Engineer: A phenylalanine sits at the end of a helix on the target, a rubrerythrin diiron-binding domain-containing protein from Bacillales, and a nanobody is modelled against it. Both chains are numbered sequentially, without an antibody numbering scheme.

The target: MPLPYSALQESMRIIHDTAAGESNAEAFYRRLLELAPSEEERTIISSIRDDERRHLQILREIYLAFTGKEVQVSVPISVYNEATSYEGALKQALYTKWRMIEQAGSILAAMPTGYYQNLLAKIAVDNVAIVSKWNYLLISLLHS

The starting nanobody: EVQLVESGGGLVQAGGSLRLSCVASGITLSDNAMAWYRQPPGNERDWVATIYGDVIFYADSVKGRFTVSRDNAKNTLYLQMNSLEPEDTATYYCWDINNQIWGQGTLVTVSS

Predicted complex (target, then binder):
Amino acid sequence: MPLPYSALQESMRIIHDTAAGESNAEAFYRRLLELAPSEEERTIISSIRDDERRHLQILREIYLAFTGKEVQVSVPISVYNEATSYEGALKQALYTKWRMIEQAGSILAAMPTGYYQNLLAKIAVDNVAIVSKWNYLLISLLHS
Amino acid sequence: EVQLVESGGGLVQAGGSLRLSCVASGITLSDNAMAWYRQPPGNERDWVATIYGDVIFYADSVKGRFTVSRDNAKNTLYLQMNSLEPEDTATYYCWDINNQIWGQGTLVTVSS
Repeated sequence: MPLPYSALQESMRIIHDTAAGESNAEAFYRRLLELAPSEEERTIISSIRDDERRHLQILREIYLAFTGKEVQVSVPISVYNEATSYEGALKQALYTKWRMIEQAGSILAAMPTGYYQNLLAKIAVDNVAIVSKWNYLLISLLHS
Repeated sequence: EVQLVESGGGLVQAGGSLRLSCVASGITLSDNAMAWYRQPPGNERDWVATIYGDVIFYADSVKGRFTVSRDNAKNTLYLQMNSLEPEDTATYYCWDINNQIWGQGTLVTVSS
């Protein structure tokens, strides 16, 4: 018999775990920038990393507002696996964003209307644009 | 115009009880996520509790002593505070999370 569980509680868990992965995400982007073959690609990757930093900060704000607790980042929660190749890292980044977009609908439906739901909707839209940037980078490998 | 007006604060001896009220206008309280915060003298605001639908979160420092409830007919949020301690002395605020609106606060003083 499953325990009682609210959609808001599940959304807070997902938000917490995503934001708690900040050090893992930073390490992933640092490695990806080392592997990138051109300044154009490094510029695009840096823009994505900067967007993710803002998104993770917003997720921490939401968690604090609803639960009064700070997200704990002392033990990394892995959002990304260790990258061994540039192409592999790009694919991992793309699949990670697909999974995040797939979760966004349930999280948005669980949130009360207003300020924080609007912030989450903006993050969801940004993630769709980010997927387009990852695809561009993968297409660029076809021309190298 | 959304307004939140807290009341029910006052002076109480340690071990006593108070019930705070937050009367809302311009919103239907049961549709929104609402919170109680408190600001001890000379300190930052501390989270006390959040309510949305049937979900309530409490700060560890108040669990078992404080209870949040609401009366939808009166559009009023309540904070029942039992077993009060001097550390509970603060100005208590209700907060409409949806609209980012704070009330003006009500002072609770707990004497030893």

How do they meet?

Analyst: That residue is the target's Phe66, which the binder reaches with Thr50 in CDR2 and Ile97 in CDR3. CDR2 also meets the target's helical Leu8 and Gln9, while CDR3 follows its stretch from Pro112 to Tyr116. Every structure and binding effect here is a computer prediction, not a measurement.

Engineer: The first variant is Y52Q in CDR2, where the binder's tyrosine lies against the target's Leu8 and Pro112. What happens?

Analyst: It is a large predicted loss, and the starting design remains the running best. No reliable binding arrangement emerges. Leucine and proline offer nonpolar surfaces, which a flexible, polar glutamine probably covers poorly compared with a ring.

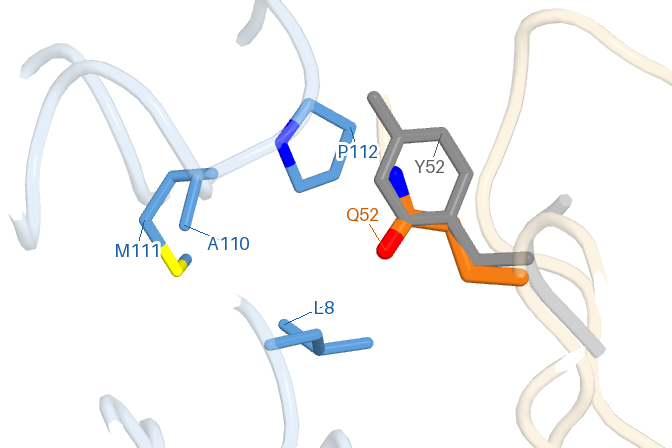
Y52Q near the target's Leu8 and Pro112, with the old side chain gray, the new one orange and target residues blue. Throughout, dashed lines are the polar contacts of just the one model drawn; the text counts only contacts that most of the models share.

Engineer: What about N32H with F57Y? The binder's Asn32 in CDR1 has no lasting target contact, and its Phe57 in CDR2 touches the target's Gln9.

Analyst: The pair comes out ahead in the prediction and becomes the running best. His32 makes no lasting contact either, while Tyr57 now rests against the target's Thr67. A ring with a hydroxyl may suit that partly polar neighbor, but neither substitution is tried alone, so the credit cannot be assigned.

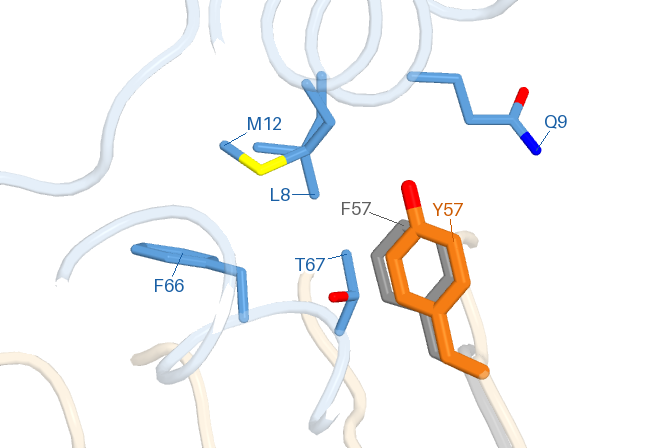
F57Y among the target's Leu8, Gln9, Met12, Phe66 and Thr67.

Engineer: And Y52P, replacing the binder's ring against the target's Leu8 and Pro112?

Analyst: Predicted affinity is lower, so Tyr52 stays. Proline keeps Leu8 but gives up Pro112. The binder's Thr50 loses its hydrogen bond to the target's Phe66 backbone, and its Val55 trades the target's Leu8 and Gln9 for Tyr5. The shorter, rigid residue seems to shift how CDR2 sits.

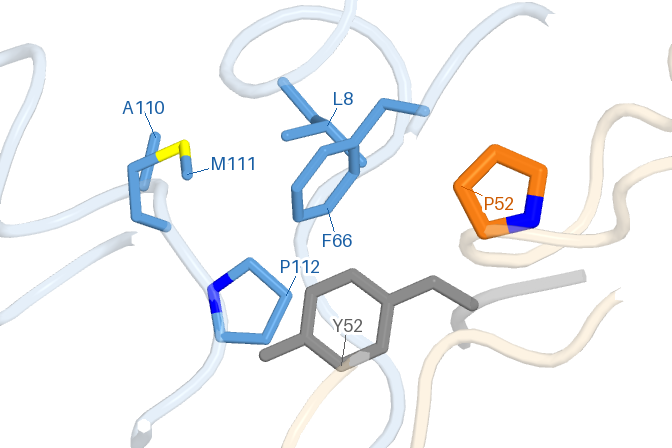
Y52P with the target's Leu8, Phe66 and Pro112.

Engineer: V55P puts proline elsewhere in CDR2, where the binder's valine touches the target's Leu8 and Gln9. How does it fare?

Analyst: It comes out far behind in the prediction and is dropped. Pro55 has no persistent partner, and the binder's Tyr57 also leaves the target's Thr67. Proline restricts the backbone and lacks an amide hydrogen, so it may distort the loop that positions both residues.

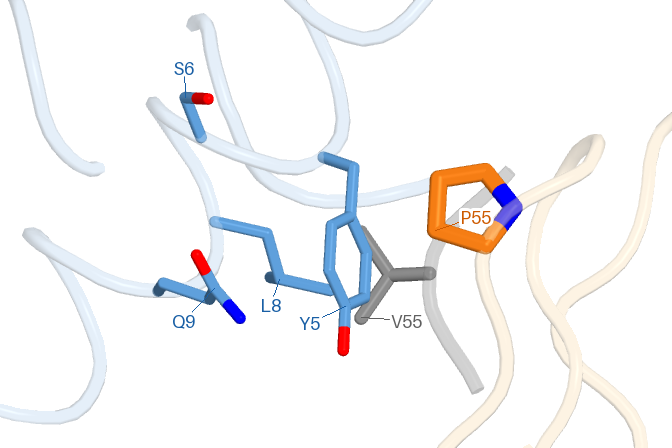
V55P beside the target's Tyr5, Ser6, Leu8 and Gln9.

Engineer: Next is G53R, at a CDR2 glycine with no regular contact on the target.

Analyst: That is a predicted gain, and Arg53 joins the running best. The arginine has no regular contact either, so the contacts do not explain the result. An effect on loop flexibility or overall charge is possible, but remains a guess.

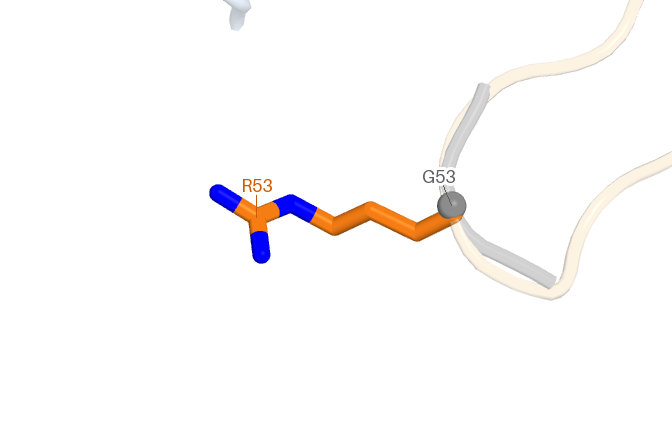
G53R, with no target residue close enough to be drawn.

Engineer: In CDR3, the binder's Asn98 touches the target's Pro112 and hydrogen-bonds to the backbones of Thr113 and Tyr115. What does N98S do?

Analyst: It is predicted to be very harmful, and Asn98 is kept. Serine preserves the backbone-to-backbone bond with Tyr115 but loses the Thr113 bond and the Pro112 contact, although the binder's Ile97 picks up the target's Ala65. Serine's hydroxyl probably falls short of where the asparagine amide reaches.

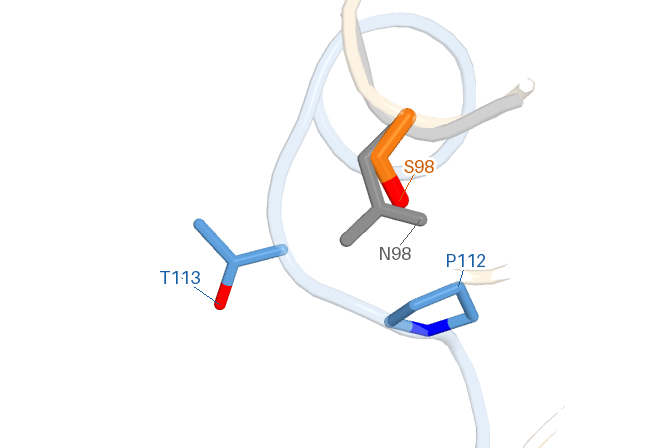
N98S next to the target's Pro112 and Thr113.

Engineer: Suppose A33R is combined with Y52Q. In the running best, the binder's Ala33 in CDR1 touches the target's Phe66, and Tyr52 meets Leu8 and Pro112.

Analyst: The result is a large predicted loss, with no dependable model of the complex, and neither is kept. Arginine may crowd the space beside Phe66, but Y52Q already fares very poorly alone, so this says little about Arg33 itself.

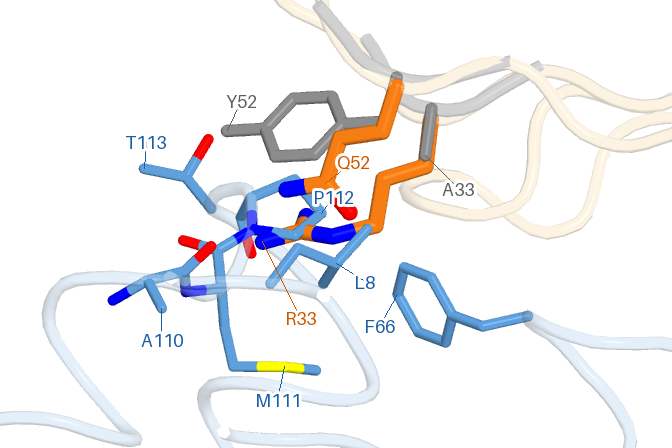
A33R and Y52Q laid onto the earlier design's pose, near the target's Leu8, Phe66 and Pro112.

Engineer: Then take A33D alone, at that same alanine against the target's Phe66.

Analyst: Predicted affinity is much lower, and Ala33 stays. The nanobody cannot be placed on the target with any confidence. Pressing a carboxylate against a nonpolar ring would strip away its water without supplying a partner, which likely explains the preference for alanine's methyl group.

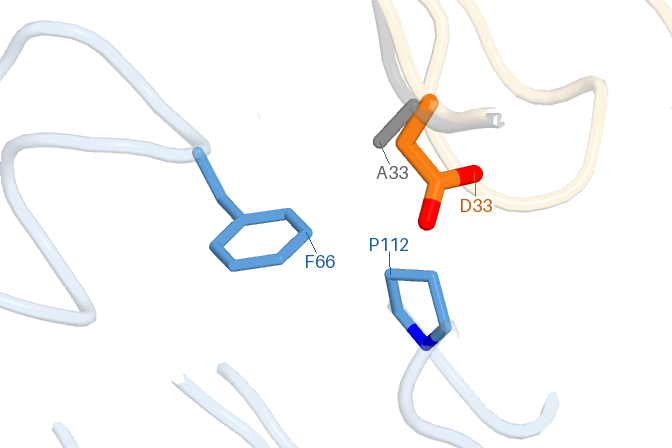
A33D laid onto the earlier design's pose, beside the target's Phe66 and Pro112.

Engineer: Y52I offers a branched hydrophobic side chain where the binder's tyrosine meets the target's Leu8 and Pro112. Where does it land?

Analyst: Far behind in the prediction, leaving the running best unchanged. Yet isoleucine touches both residues and adds Phe66. The binder's Trp47 gains the target's Lys69 and its Arg53 hydrogen-bonds to the target's Ala110 backbone, while its Asn98 loses Pro112. These contacts hardly account for the loss, though the flat shape of tyrosine may matter more than hydrophobicity alone.

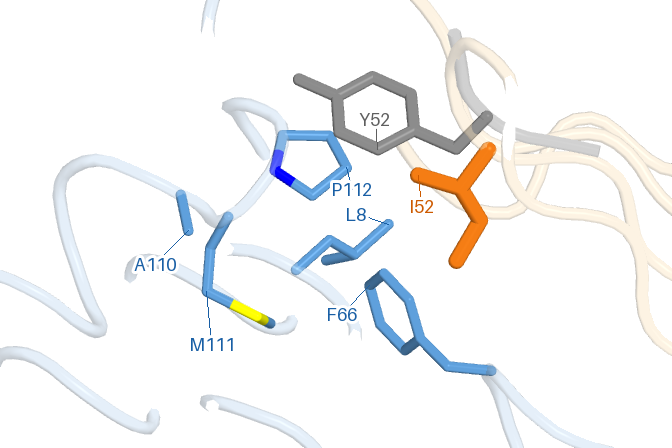
Y52I among the target's Leu8, Phe66, Ala110 and Pro112.

Engineer: How about I97L in CDR3? The binder's isoleucine sits against the target's Phe66 and Tyr116.

Analyst: It is predicted to be helpful, and Leu97 is carried forward. Leucine touches the same aromatic residues, while the binder's Trp95 loses the target's Ala65. With no new partner to explain the gain, my inference is that branching farther from the backbone fits those rings more comfortably.

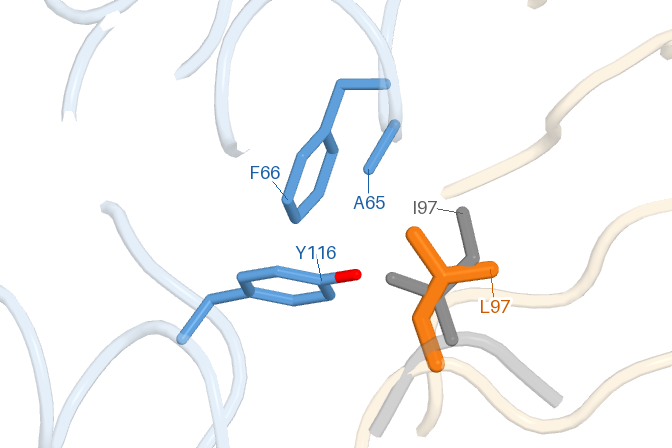
I97L beside the target's Ala65, Phe66 and Tyr116.

Engineer: Now Y57R comes with L97R. The binder's Tyr57 rests on the target's Thr67, and its Leu97 meets Phe66 and Tyr116.

Analyst: Together they give a large predicted loss and are discarded. No trustworthy binding mode is found. Long, charged side chains may be hard to accommodate at these closely fitted spots, but the pair cannot show how much each contributes.

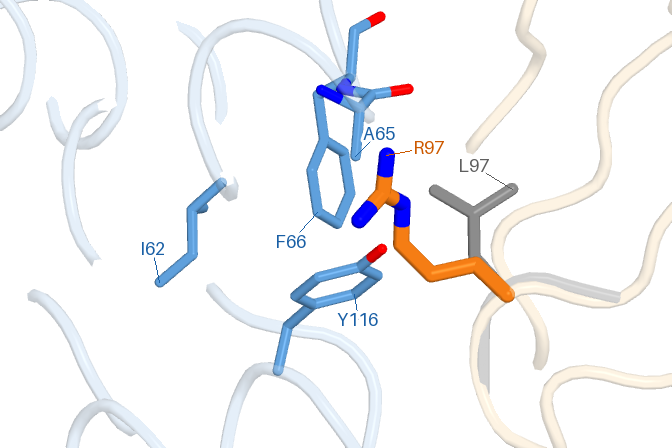
L97R laid onto the earlier design's pose, near the target's Ile62, Ala65, Phe66 and Tyr116.

Engineer: What follows from D54Q? This CDR2 aspartate only grazes the target's Ser6.

Analyst: Predicted affinity is about the same, so the running best keeps Asp54. Glutamine brushes Ser6 just as lightly. The position probably faces mostly solvent, where removing a negative charge makes little difference.

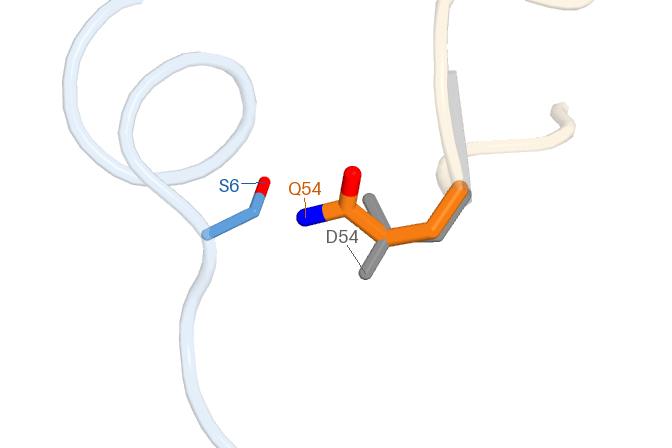
D54Q near the target's Ser6.

Engineer: And Y57I, which exchanges the binder's ring on the target's Thr67 for an aliphatic group?

Analyst: The prediction puts it far behind, and Tyr57 stays. Isoleucine leaves Thr67 and only skims the target's Gln9. The binder's Val55 loses the target's Leu8, although its Trp95 gains Ala65 and Tyr116. Isoleucine probably lacks the reach and broad face that an aromatic residue supplies here.

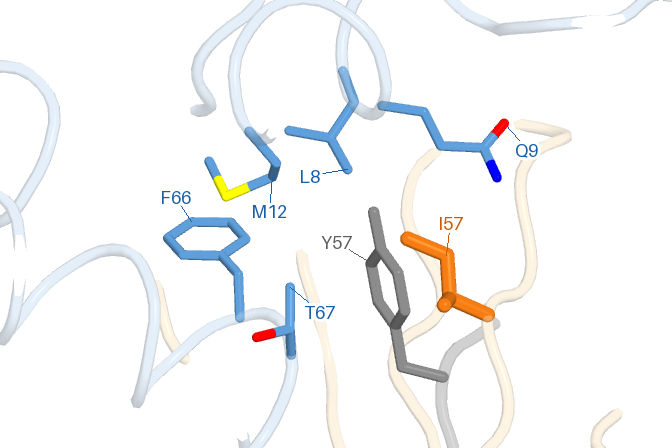
Y57I among the target's Leu8, Gln9, Met12, Phe66 and Thr67.

Engineer: Consider Y52S. In the current running best, the binder's tyrosine covers the target's Leu8, Met111 and Pro112.

Analyst: It is predicted to be very harmful and is set aside. Serine makes only glancing contact with Leu8 and Pro112, and none with Met111. It retains a hydroxyl but presumably leaves bare the nonpolar patch that the ring covers.

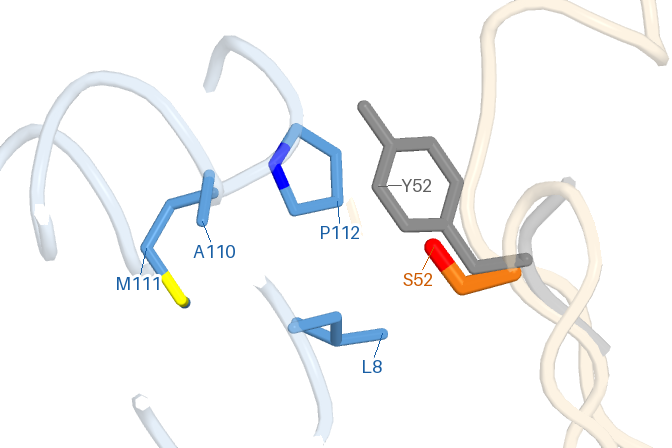
Y52S with the target's Leu8, Met111 and Pro112.

Engineer: L97F places a ring where the binder's leucine meets the target's Phe66 and Tyr116. What is the outcome?

Analyst: Predicted affinity falls sharply, so Leu97 remains. Phenylalanine keeps both partners and adds the target's Ala65 and Pro112, but touching more need not mean fitting better. A bulky, rigid ring may strain a space that suits leucine.

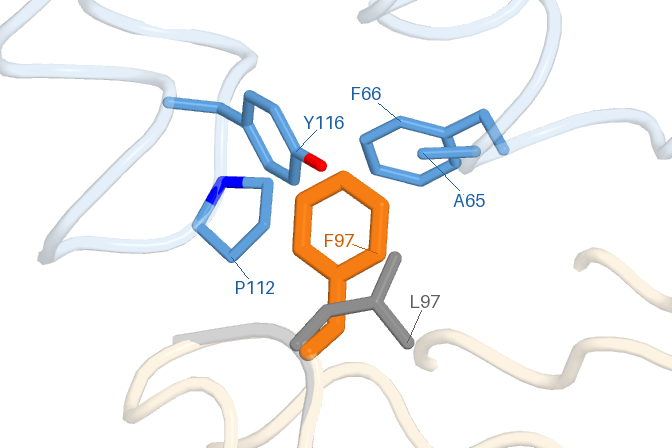
L97F among the target's Ala65, Phe66, Pro112 and Tyr116.

Engineer: What of N98Y? The binder's asparagine now lies against the target's Thr113, bonding to its backbone and to that of Tyr115.

Analyst: This is a large predicted loss, and Asn98 stays. The complex has no convincing modelled arrangement. Tyrosine is probably too big to sit close to that backbone. Taken with serine, it suggests that both the length and the bonding geometry of asparagine matter.

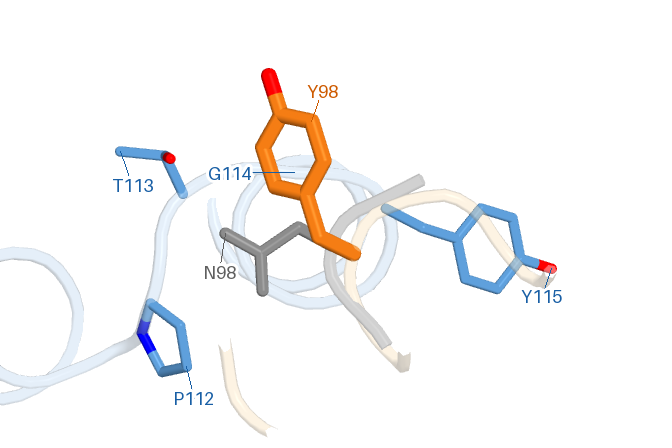
N98Y beside the target's Pro112, Thr113, Gly114 and Tyr115.

Engineer: D54G removes the binder's side chain that brushes the target's Ser6. How does that compare?

Analyst: It is predicted to be harmless, with about the same result, and the running best is unchanged. Glycine makes only faint contact with the target's Tyr5. As with glutamine, the side chain here seems to contribute little.

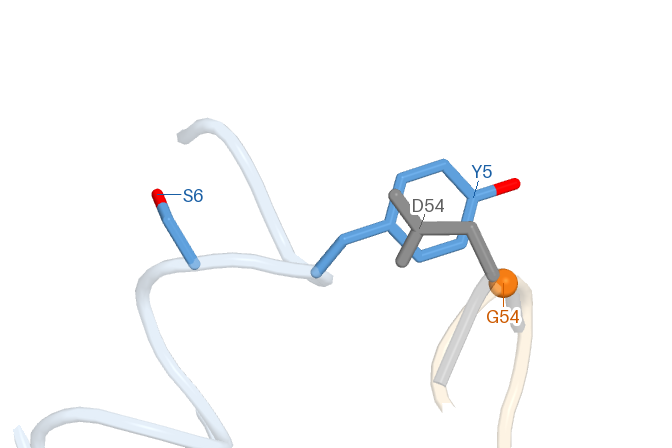
D54G near the target's Tyr5 and Ser6.

Engineer: Which design is best overall?

Analyst: The one carrying N32H, G53R, F57Y and I97L. It comes out far ahead of the start in the prediction, with a confidently modelled interface.

Its sequence: EVQLVESGGGLVQAGGSLRLSCVASGITLSDHAMAWYRQPPGNERDWVATIYRDVIYYADSVKGRFTVSRDNAKNTLYLQMNSLEPEDTATYYCWDLNNQIWGQGTLVTVSS

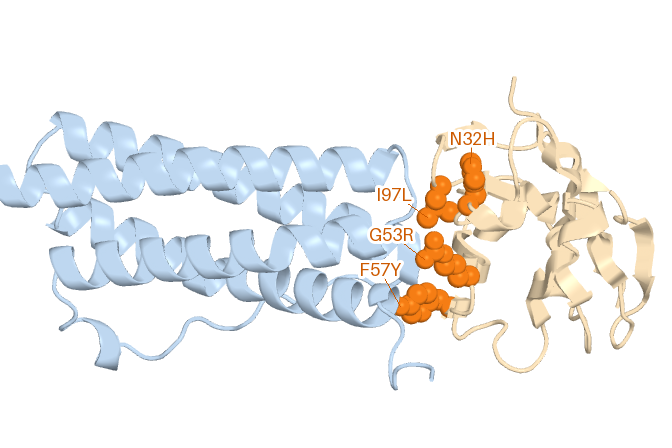
The final complex, with the target pale blue, the binder pale orange and the side chains that differ from the start as orange spheres.

Engineer: So what does this target want from a binder?

Analyst: The predictions favor nonpolar side chains of the proper shape, alongside hydrogen bonds to the target's backbone. On the binder, that means Tyr52 over the target's Leu8, Met111 and Pro112, Val55 against Leu8 and Gln9, and an aromatic residue at 57, here tyrosine on Thr67. The binder's Leu97 suits the target's Phe66 and Tyr116, its Asn98 bonds to the Thr113 and Tyr115 backbones, and its small, uncharged Ala33 sits by Pro112.

Other modelled contacts go untested: the binder's Thr50 bonds to the target's Phe66 backbone, Trp47 meets Thr67 and Gly68, Gln100 meets Tyr115 and Tyr116, and Asp60 forms a salt bridge with Lys69. Binder position 54 looks tolerant, and Arg53 is favored for unclear reasons.

The predictions argue against losing the binder's ring at 52 or 57, and against proline at 55, aspartate at 33, phenylalanine at 97, and serine or tyrosine at 98.